User: What is the starting design, and how does it sit on its target?

Target: MNRKQAYDFLTEVYQEILVAMRIEKIPYYFSKNYIQTTDGVSSNITEFTNHISALNEVVNSISISPFYDFLFDEKKQTVTLRYTVAVDKIDGNTGEIEVIAIFELSDNLILRCNEQSCPLNQDEELKQLAKINY

Starting binder: QVQLVESGGGVVQAGGSLRLSCAASGSISNAFIIAWYRQAPGNVRRLVAAIFPKFGFANYEDSVRGRFTISRDNAENTVSLQMNSLKPEDTAIYYCNVDFGGGTRGGSYDSWGQGTQVTVSS

The predicted pose of the binder on its target:
């Protein structure tokens, strides 16, 4: 892929798989040998698929921001990107998570992802409570 | 919604070639994803190859990469799968699929053919 293709491809992947949770489409975008590492925990394609299915049972909606740090190495087919996830849970709770991820592409499929996540809303609430006490 | 009819299946010796064709009853030029699947006896239907018209590239299952080529002809409303260097493990019913987007899981907006048998003898 070139840079524009990689940006548009990963945007479609997130819209179809995470936002719309169309798990039957996972084979269109991901290698059968896919490994995802999230916050130091690794999952294969089967476990990844099960995680998306589990999200579908506990959320009303998920949305993502545009990618605001998109770095692409065309020779290595490797993407580094950052974005924010907004989650609306069935129980009425909401949350925002910032994600930084590195994707390795091979043969126009996602082969690997290594990502870190940071919950945003809890940090702000703790900061406000600490200020009230002081 | 378009109708899809596969043809070109048959019996072939290992190392041989077949070309599958899928005729669509209407335009596929605006398709979101165009794919071939296969189902071996006693197994689930699995993705073999897909075209993404928007990106202009194709994806392949690892076991067929370099041997199979998916293509489309918008003027003829056909999808093809060129299958070279065939192996006994390629024996399956092959299905054509066209996804026009906008569907829910399970595809209110995709179409399937009835399948064509491919048998590869050793």
């Amino acid at each position: 892929m070139n840079r524009k293709q990689a940006y548009d491809f990963l945007t479609e992947v997130y819209q179809e798989i995470l936002v719309a949770m169309r798990i039957e489409k996972i084979p269109y975008y991901f290698s059968k040998n896919y490994i995802q590492t999230t916050d130091g925990v690794s999952s294969n394609i089967t476990e990844f698929t099960n995680h998306i299915s589990a999200l579908n049972e506990v959320v009303n909606s998920i949305s993502i921001s545009p990618f605001y740090d998109f770095l692409f190495d065309e020779k290595k087919q490797t993407v580094t990107l950052r974005y924010t996830v907004a989650v609306d849970k069935i129980d009425g709770n909401t949350g925002e998570i910032e994600v930084i991820a590195i994707f390795e592409l091979s043969d126009n499929l996602i082969l690997r992802c290594n990502e870190q996540s940071c919950p945003l809303n809890q940090d702000e609430e703790l900061k406000q409570l600490a200020k009230i006490n002081y | 919604q378009v109708q899809l009819v596969e043809s070109g299946g048959g019996v072939v010796q290992a190392g041989g070639s077949l070309r599958l064709s899928c005729a669509a009853s209407g335009s596929i030029s605006n398709a979101f994803i165009i794919a071939w699947y296969r189902q071996a006896p006693g197994n689930v239907r699995r993705l073999v190859a897909a075209i993404f018209p928007k990106f202009g590239f194709a994806n392949y299952e690892d076991s067929v990469r370099g041997r199979f080529t998916i293509s489309r002809d918008n003027a003829e409303n056909t999808v093809s799968l060129q299958m070279n260097s065939l192996k006994p493990e390629d024996t399956a019913i092959y299905y054509c699929n066209v996804d026009f987007g906008g569907g829910t899981r399970g595809g209110s907006y995709d179409s399937w053919g009835q399948g064509t048998q491919v048998t590869v003898s050793s």

Reply: The binder is a 122-residue nanobody, numbered sequentially rather than by an antibody scheme, and the target is a nuclear transport factor 2 family protein from Virgibacillus. Structures and outcomes here are computed, not measured, with each mutation's effect inferred from how a predicted interface scores.

The target's helical Tyr28 is surrounded by the binder's Ile33, Ala35, Tyr37, Leu47, Ala50 and Phe52, with Tyr37 also hydrogen bonding to it. The binder's Phe32, Phe55 and Phe57 lie against the target's N-terminal region. Salt bridges join binder Arg65 to target Asp107 and binder Asp99 to target Lys25.

User: The first step combines F57Y and N59D in CDR2. How does it fare?

Reply: It scores far below the starting design, which remains the parent. Phe57 packs on the target's Met1, Phe9 and Asn108, while Asn59 hydrogen bonds to the backbone of target Tyr28 and Asn108. The variant has no reliable pose. Aspartate cannot donate hydrogen bonds as asparagine does, which may matter, but the two mutations cannot be separated.

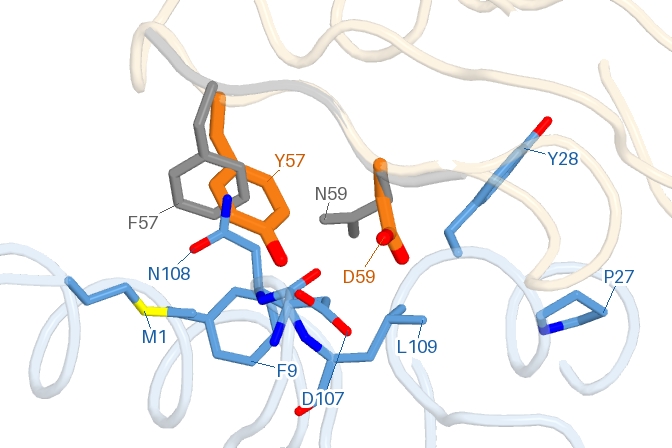
F57Y and N59D, overlaid on the parent's pose near target Phe9, Tyr28 and Asn108, with old side chains gray, new ones orange and target residues blue. Throughout, dashed lines are the polar contacts of just the one model drawn; the text follows the consensus of the predictions, so the two can differ.

User: What about I33F in CDR1?

Reply: The calculation strongly disfavors it. Ile33 is one of the residues enclosing the target's Tyr28, and with phenylalanine there the binder cannot be placed with confidence. A rigid ring may be too bulky for that shared space.

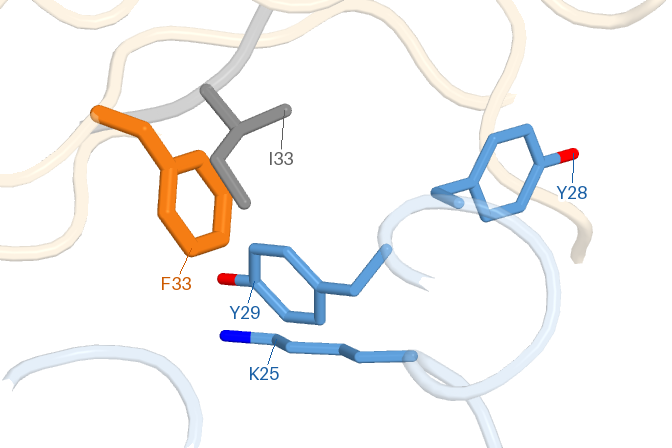
I33F beside target Lys25, Tyr28 and Tyr29.

User: And G106D in CDR3?

Reply: This is predicted to destabilize the complex greatly. Gly106 has no consistent target contact in the parent, and the variant's pose is uncertain, so contacts offer no explanation. The loop might need glycine's flexibility.

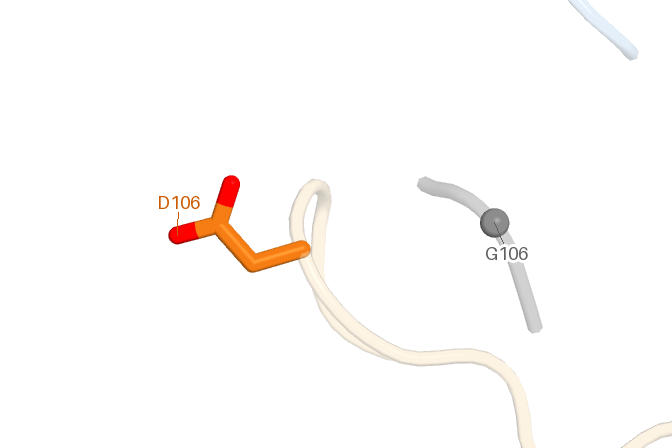
G106D overlaid on the parent's pose, with no target residue near enough to show.

User: What does N59L do on its own?

Reply: It falls far below the parent. Besides its two backbone partners, Asn59 rests against the target's Asn108 and Leu109. Leucine is similar in size but cannot hydrogen bond through its side chain, and no dependable pose emerges. The amide's polar contacts therefore seem important.

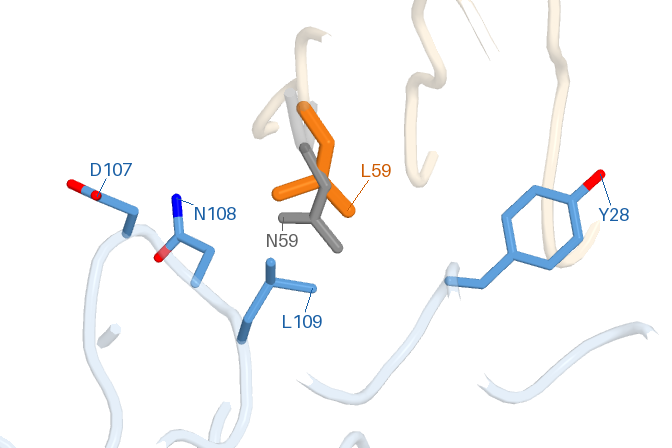
N59L with target Tyr28, Asp107, Asn108 and Leu109.

User: How do F52L and F55G do together?

Reply: The pair is heavily disfavored. Phe52 lies on the target's Tyr28 and Tyr29. Phe55 covers target Asp8, Phe9 and Glu12, and its backbone hydrogen bonds to Gln5. Removing both rings strips away much nonpolar surface, a plausible reason the docking becomes uncertain, though neither mutation can be singled out.

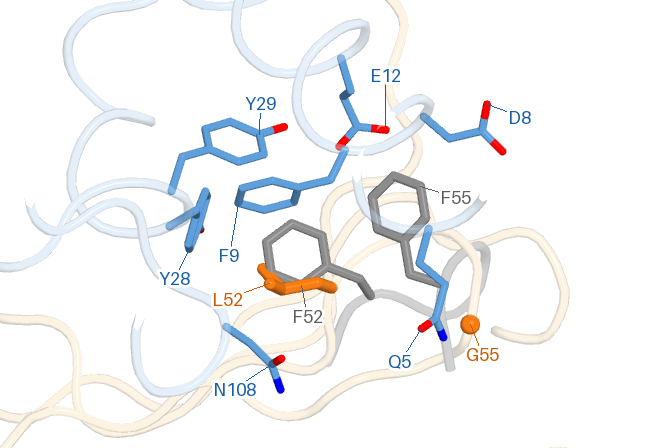
F52L and F55G overlaid on the parent's pose, near target Phe9, Glu12, Tyr28 and Tyr29.

User: What happens with A58I in CDR2 plus G102Y in CDR3?

Reply: The variant scores far below the parent. Ala58 only grazes the target's Asn108, and Gly102 has no lasting contact. Both replacements add bulk and could distort their loops, but without a trustworthy pose the cause stays open.

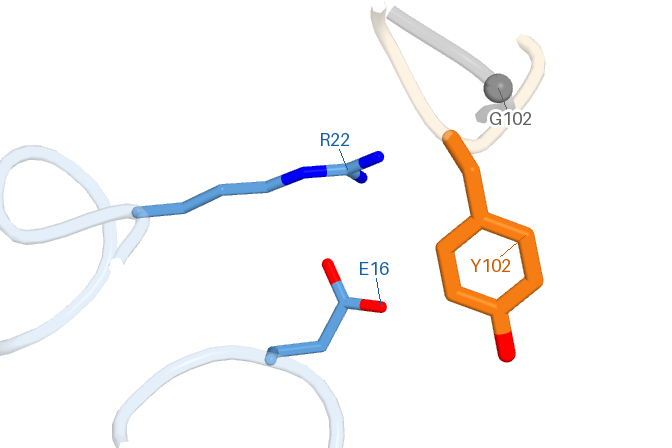
G102Y overlaid on the parent's pose, near target Glu16 and Arg22.

User: And F57Y paired with G106L?

Reply: The calculation disfavors this by a wide margin. Tyrosine adds a hydroxyl to the ring that meets the target's Met1 and Phe9, leucine replaces a flexible glycine outside the interface, and no clear binding mode results. Both positions have appeared in other low-scoring variants, so either could be responsible.

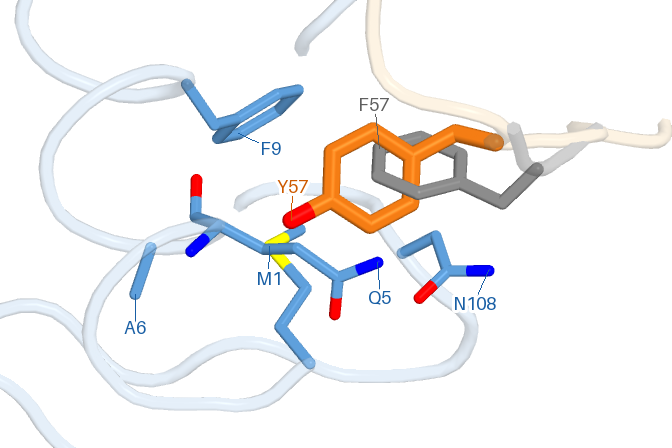
F57Y overlaid on the parent's pose, among target Met1, Gln5, Phe9 and Asn108.

User: What does F55W give?

Reply: A large predicted destabilization. Phe55 sits against the target's helix at Asp8, Phe9 and Glu12, while the tryptophan variant finds no convincing placement. The larger double ring may not fit there.

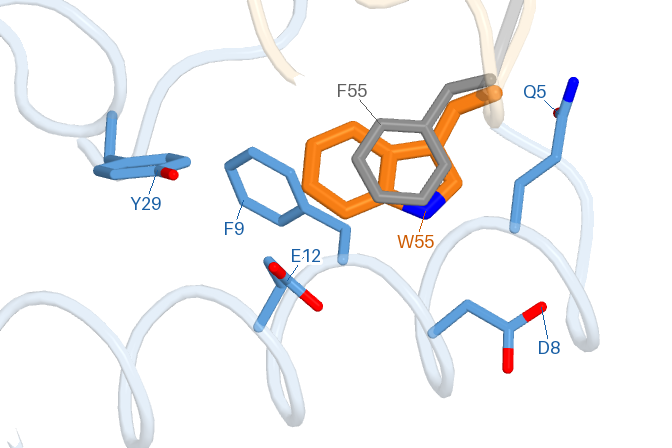
F55W beside target Gln5, Asp8, Phe9 and Glu12.

User: How about R105S in CDR3?

Reply: It scores far below the parent. Arg105 holds no steady target contact in the starting design, and the serine variant's pose is unresolved, so the contacts do not account for the drop. Losing a long, positive side chain may matter against this acidic target.

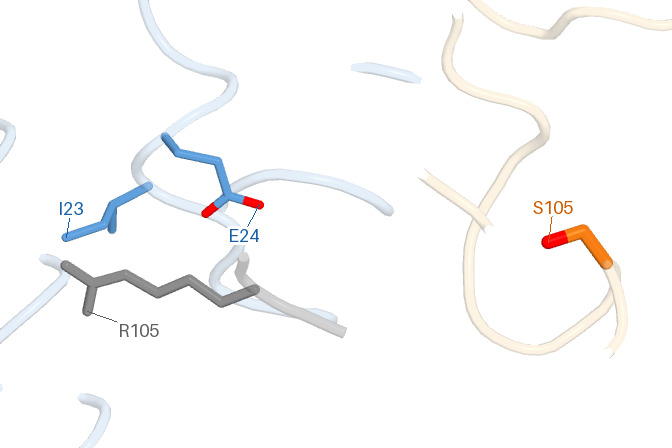
R105S overlaid on the parent's pose, near target Ile23 and Glu24.

User: What if I33F is combined with F57M?

Reply: The combination is strongly disfavored. It alters the packing on the target's Tyr28 and on its Met1 and Phe9, and yields no reliable pose. Since I33F causes a large drop alone, this says little about methionine at position 57.

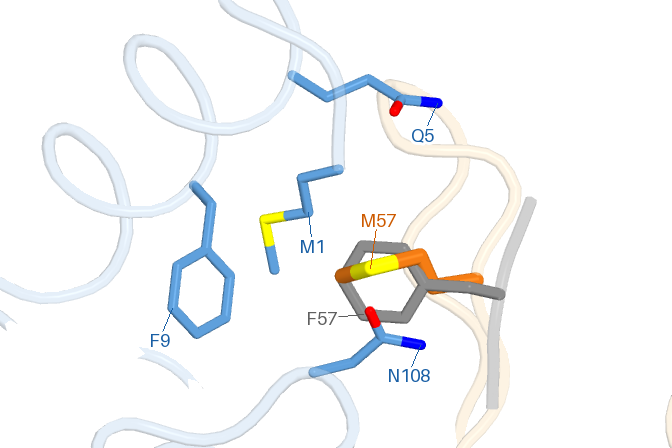
F57M with target Met1, Gln5, Phe9 and Asn108.

User: What about F32K in CDR1?

Reply: It is favored by the calculation and becomes the new parent. Phe32 rests on two target glutamates, Glu12 and Glu16. Lysine keeps both contacts and adds a salt bridge to Glu16, so a positive charge appears to suit this acidic patch better than a ring. Elsewhere, the backbone of binder Gly102 gains a hydrogen bond to target Arg22.

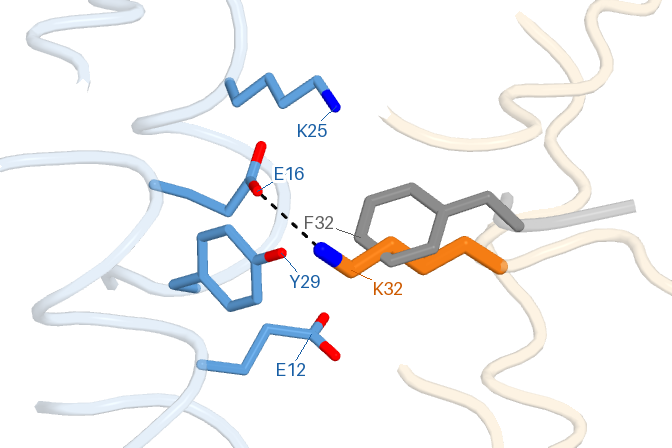
F32K with target Glu12, Glu16, Lys25 and Tyr29.

User: How do F57I and Y109L, in CDR2 and CDR3, compare with that parent?

Reply: They score above it, and both are carried forward. Ile57 keeps the phenylalanine's contacts with the target's Met1, Phe9 and Asn108 and adds Gln5, while binder Asn59 regains its packing on Asn108. The binder's Tyr109 only brushes target Arg22 and Glu24, and its leucine replacement has no steady contact here. The visible gains are in CDR2, but neither mutation is tested alone, so the credit belongs to the pair.

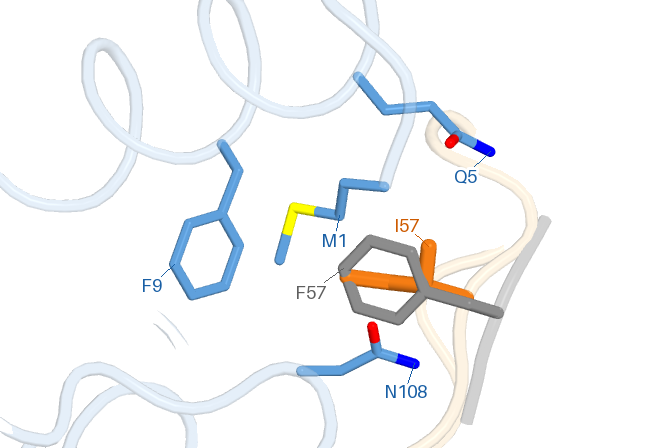
F57I among target Met1, Gln5, Phe9 and Asn108.

User: And A58P with T104S?

Reply: Together they are predicted to destabilize the complex substantially, so the parent stands. Pro58 keeps the backbone hydrogen bond that Ala58 now makes to the target's Asn108, and Ser104, like Thr104, only skims target Arg22. Binder Asn59 loses its packing on Asn108, yet new hydrogen bonds appear from binder Asn97, Gly106 and Gly107 to target Tyr28, Ala20 and Arg22, respectively. These contacts do not explain so large a drop, and extra hydrogen bonds evidently need not mean a higher score.

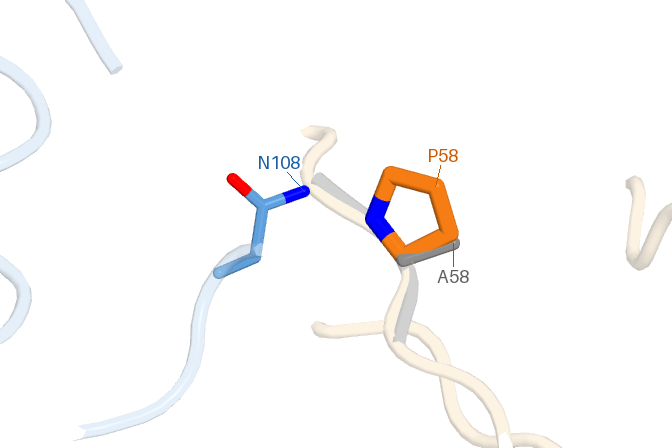
A58P next to target Asn108.

User: What does F55I do?

Reply: It is predicted to stabilize the complex and joins the parent. Ile55 packs on the target's Gln5, Asp8 and Phe9, giving up the ring's contact with Glu12. The backbone hydrogen bond to Gln5 now comes from binder Gly56, and binder Arg105 gains packing on target Ala20. Given the tryptophan result, albeit on an earlier parent, this site seems to prefer a compact hydrophobic side chain.

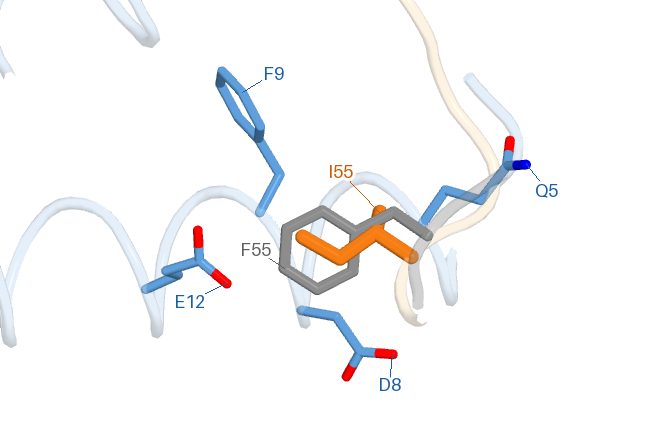
F55I against target Gln5, Asp8, Phe9 and Glu12.

User: How does R105K fare?

Reply: It scores about level with the parent, so arginine stays. In this parent, Arg105 packs on the target's Ala20, Met21, Asn56 and Val59, and hydrogen bonds to the side chain of Asn56 and the backbone of Asn56, Val59 and Asn60. Lysine keeps the packing on Met21 and Asn56 and the backbone bonds to Asn56 and Val59. The rest are lost, as is a backbone bond between binder Gly106 and target Met21. Alongside the serine result, this suggests that length and positive charge matter more than any one of those contacts.

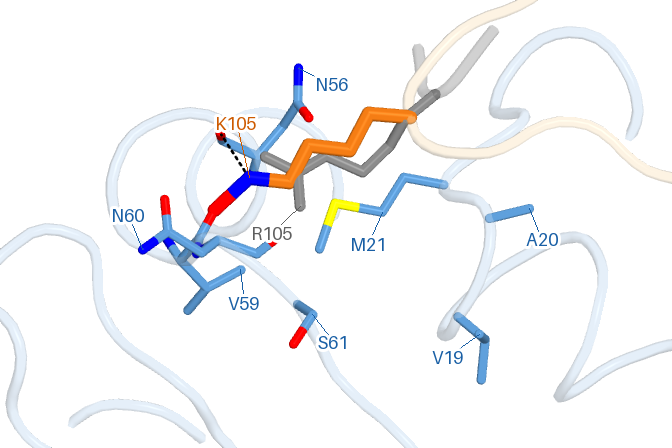
R105K near target Ala20, Met21, Asn56, Val59 and Asn60.

User: And N59R?

Reply: The calculation disfavors it, and it is not kept. Arginine trades Asn59's hydrogen bonds to the backbone of target Tyr28 and Asn108 for one to the backbone of Pro27. It still touches target Leu109 but no longer packs on Asn108, and binder Arg105 loses its contact with target Ala20. With the leucine and aspartate variants, this points to a short, neutral amide as the best fit for bridging the two target segments.

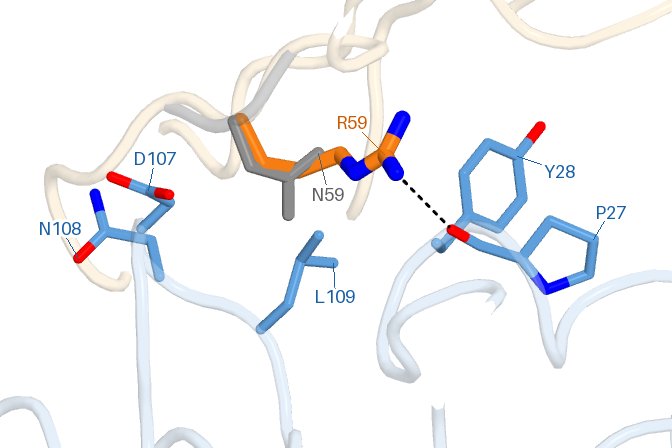
N59R with target Pro27, Tyr28, Asn108 and Leu109.

User: Which design comes out best overall?

Reply: The one carrying F32K, F55I, F57I and Y109L. It scores far above the start, and its interface is predicted with confidence.

Final binder: QVQLVESGGGVVQAGGSLRLSCAASGSISNAKIIAWYRQAPGNVRRLVAAIFPKIGIANYEDSVRGRFTISRDNAENTVSLQMNSLKPEDTAIYYCNVDFGGGTRGGSLDSWGQGTQVTVSS

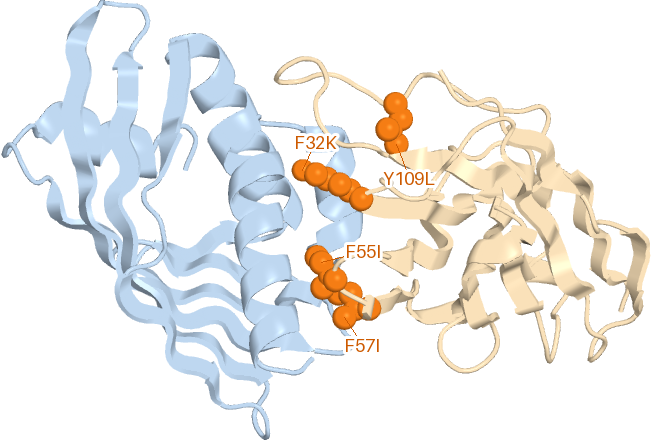
The whole final complex, with the target pale blue, the binder pale orange and the side chains that differ from the start as orange spheres.

User: So what does this target want from a binder?

Reply: The predictions favor a snug pocket for the target's Tyr28, built from the binder's Ile33, Ala35, Tyr37, Leu47, Ala50 and Phe52. They favor compact hydrophobic side chains at binder positions 55 and 57 against target Gln5 and Phe9, although Ile57 is supported only together with Y109L. Binder position 59 does best as asparagine, linking the backbone at target Tyr28 and Asn108.

Charge matters around that core. The calculation prefers lysine at binder position 32, facing target Glu16, and arginine or lysine at 105, reaching toward target Met21 and Asn56. The best design also has salt bridges from binder Asp62, Arg65 and Asp99 to target Lys32, Asp107 and Lys25, respectively, though these go untested and Asp99 lies near the like charge of target Glu16.

The predictions argue against phenylalanine at binder position 33, tryptophan at 55, leucine or arginine at 59, serine at 105 and aspartate at 106. They also suggest caution with the CDR3 glycines 102 and 106, which look idle at the start but whose backbones hydrogen bond to target Arg22 and Met21 in the best design.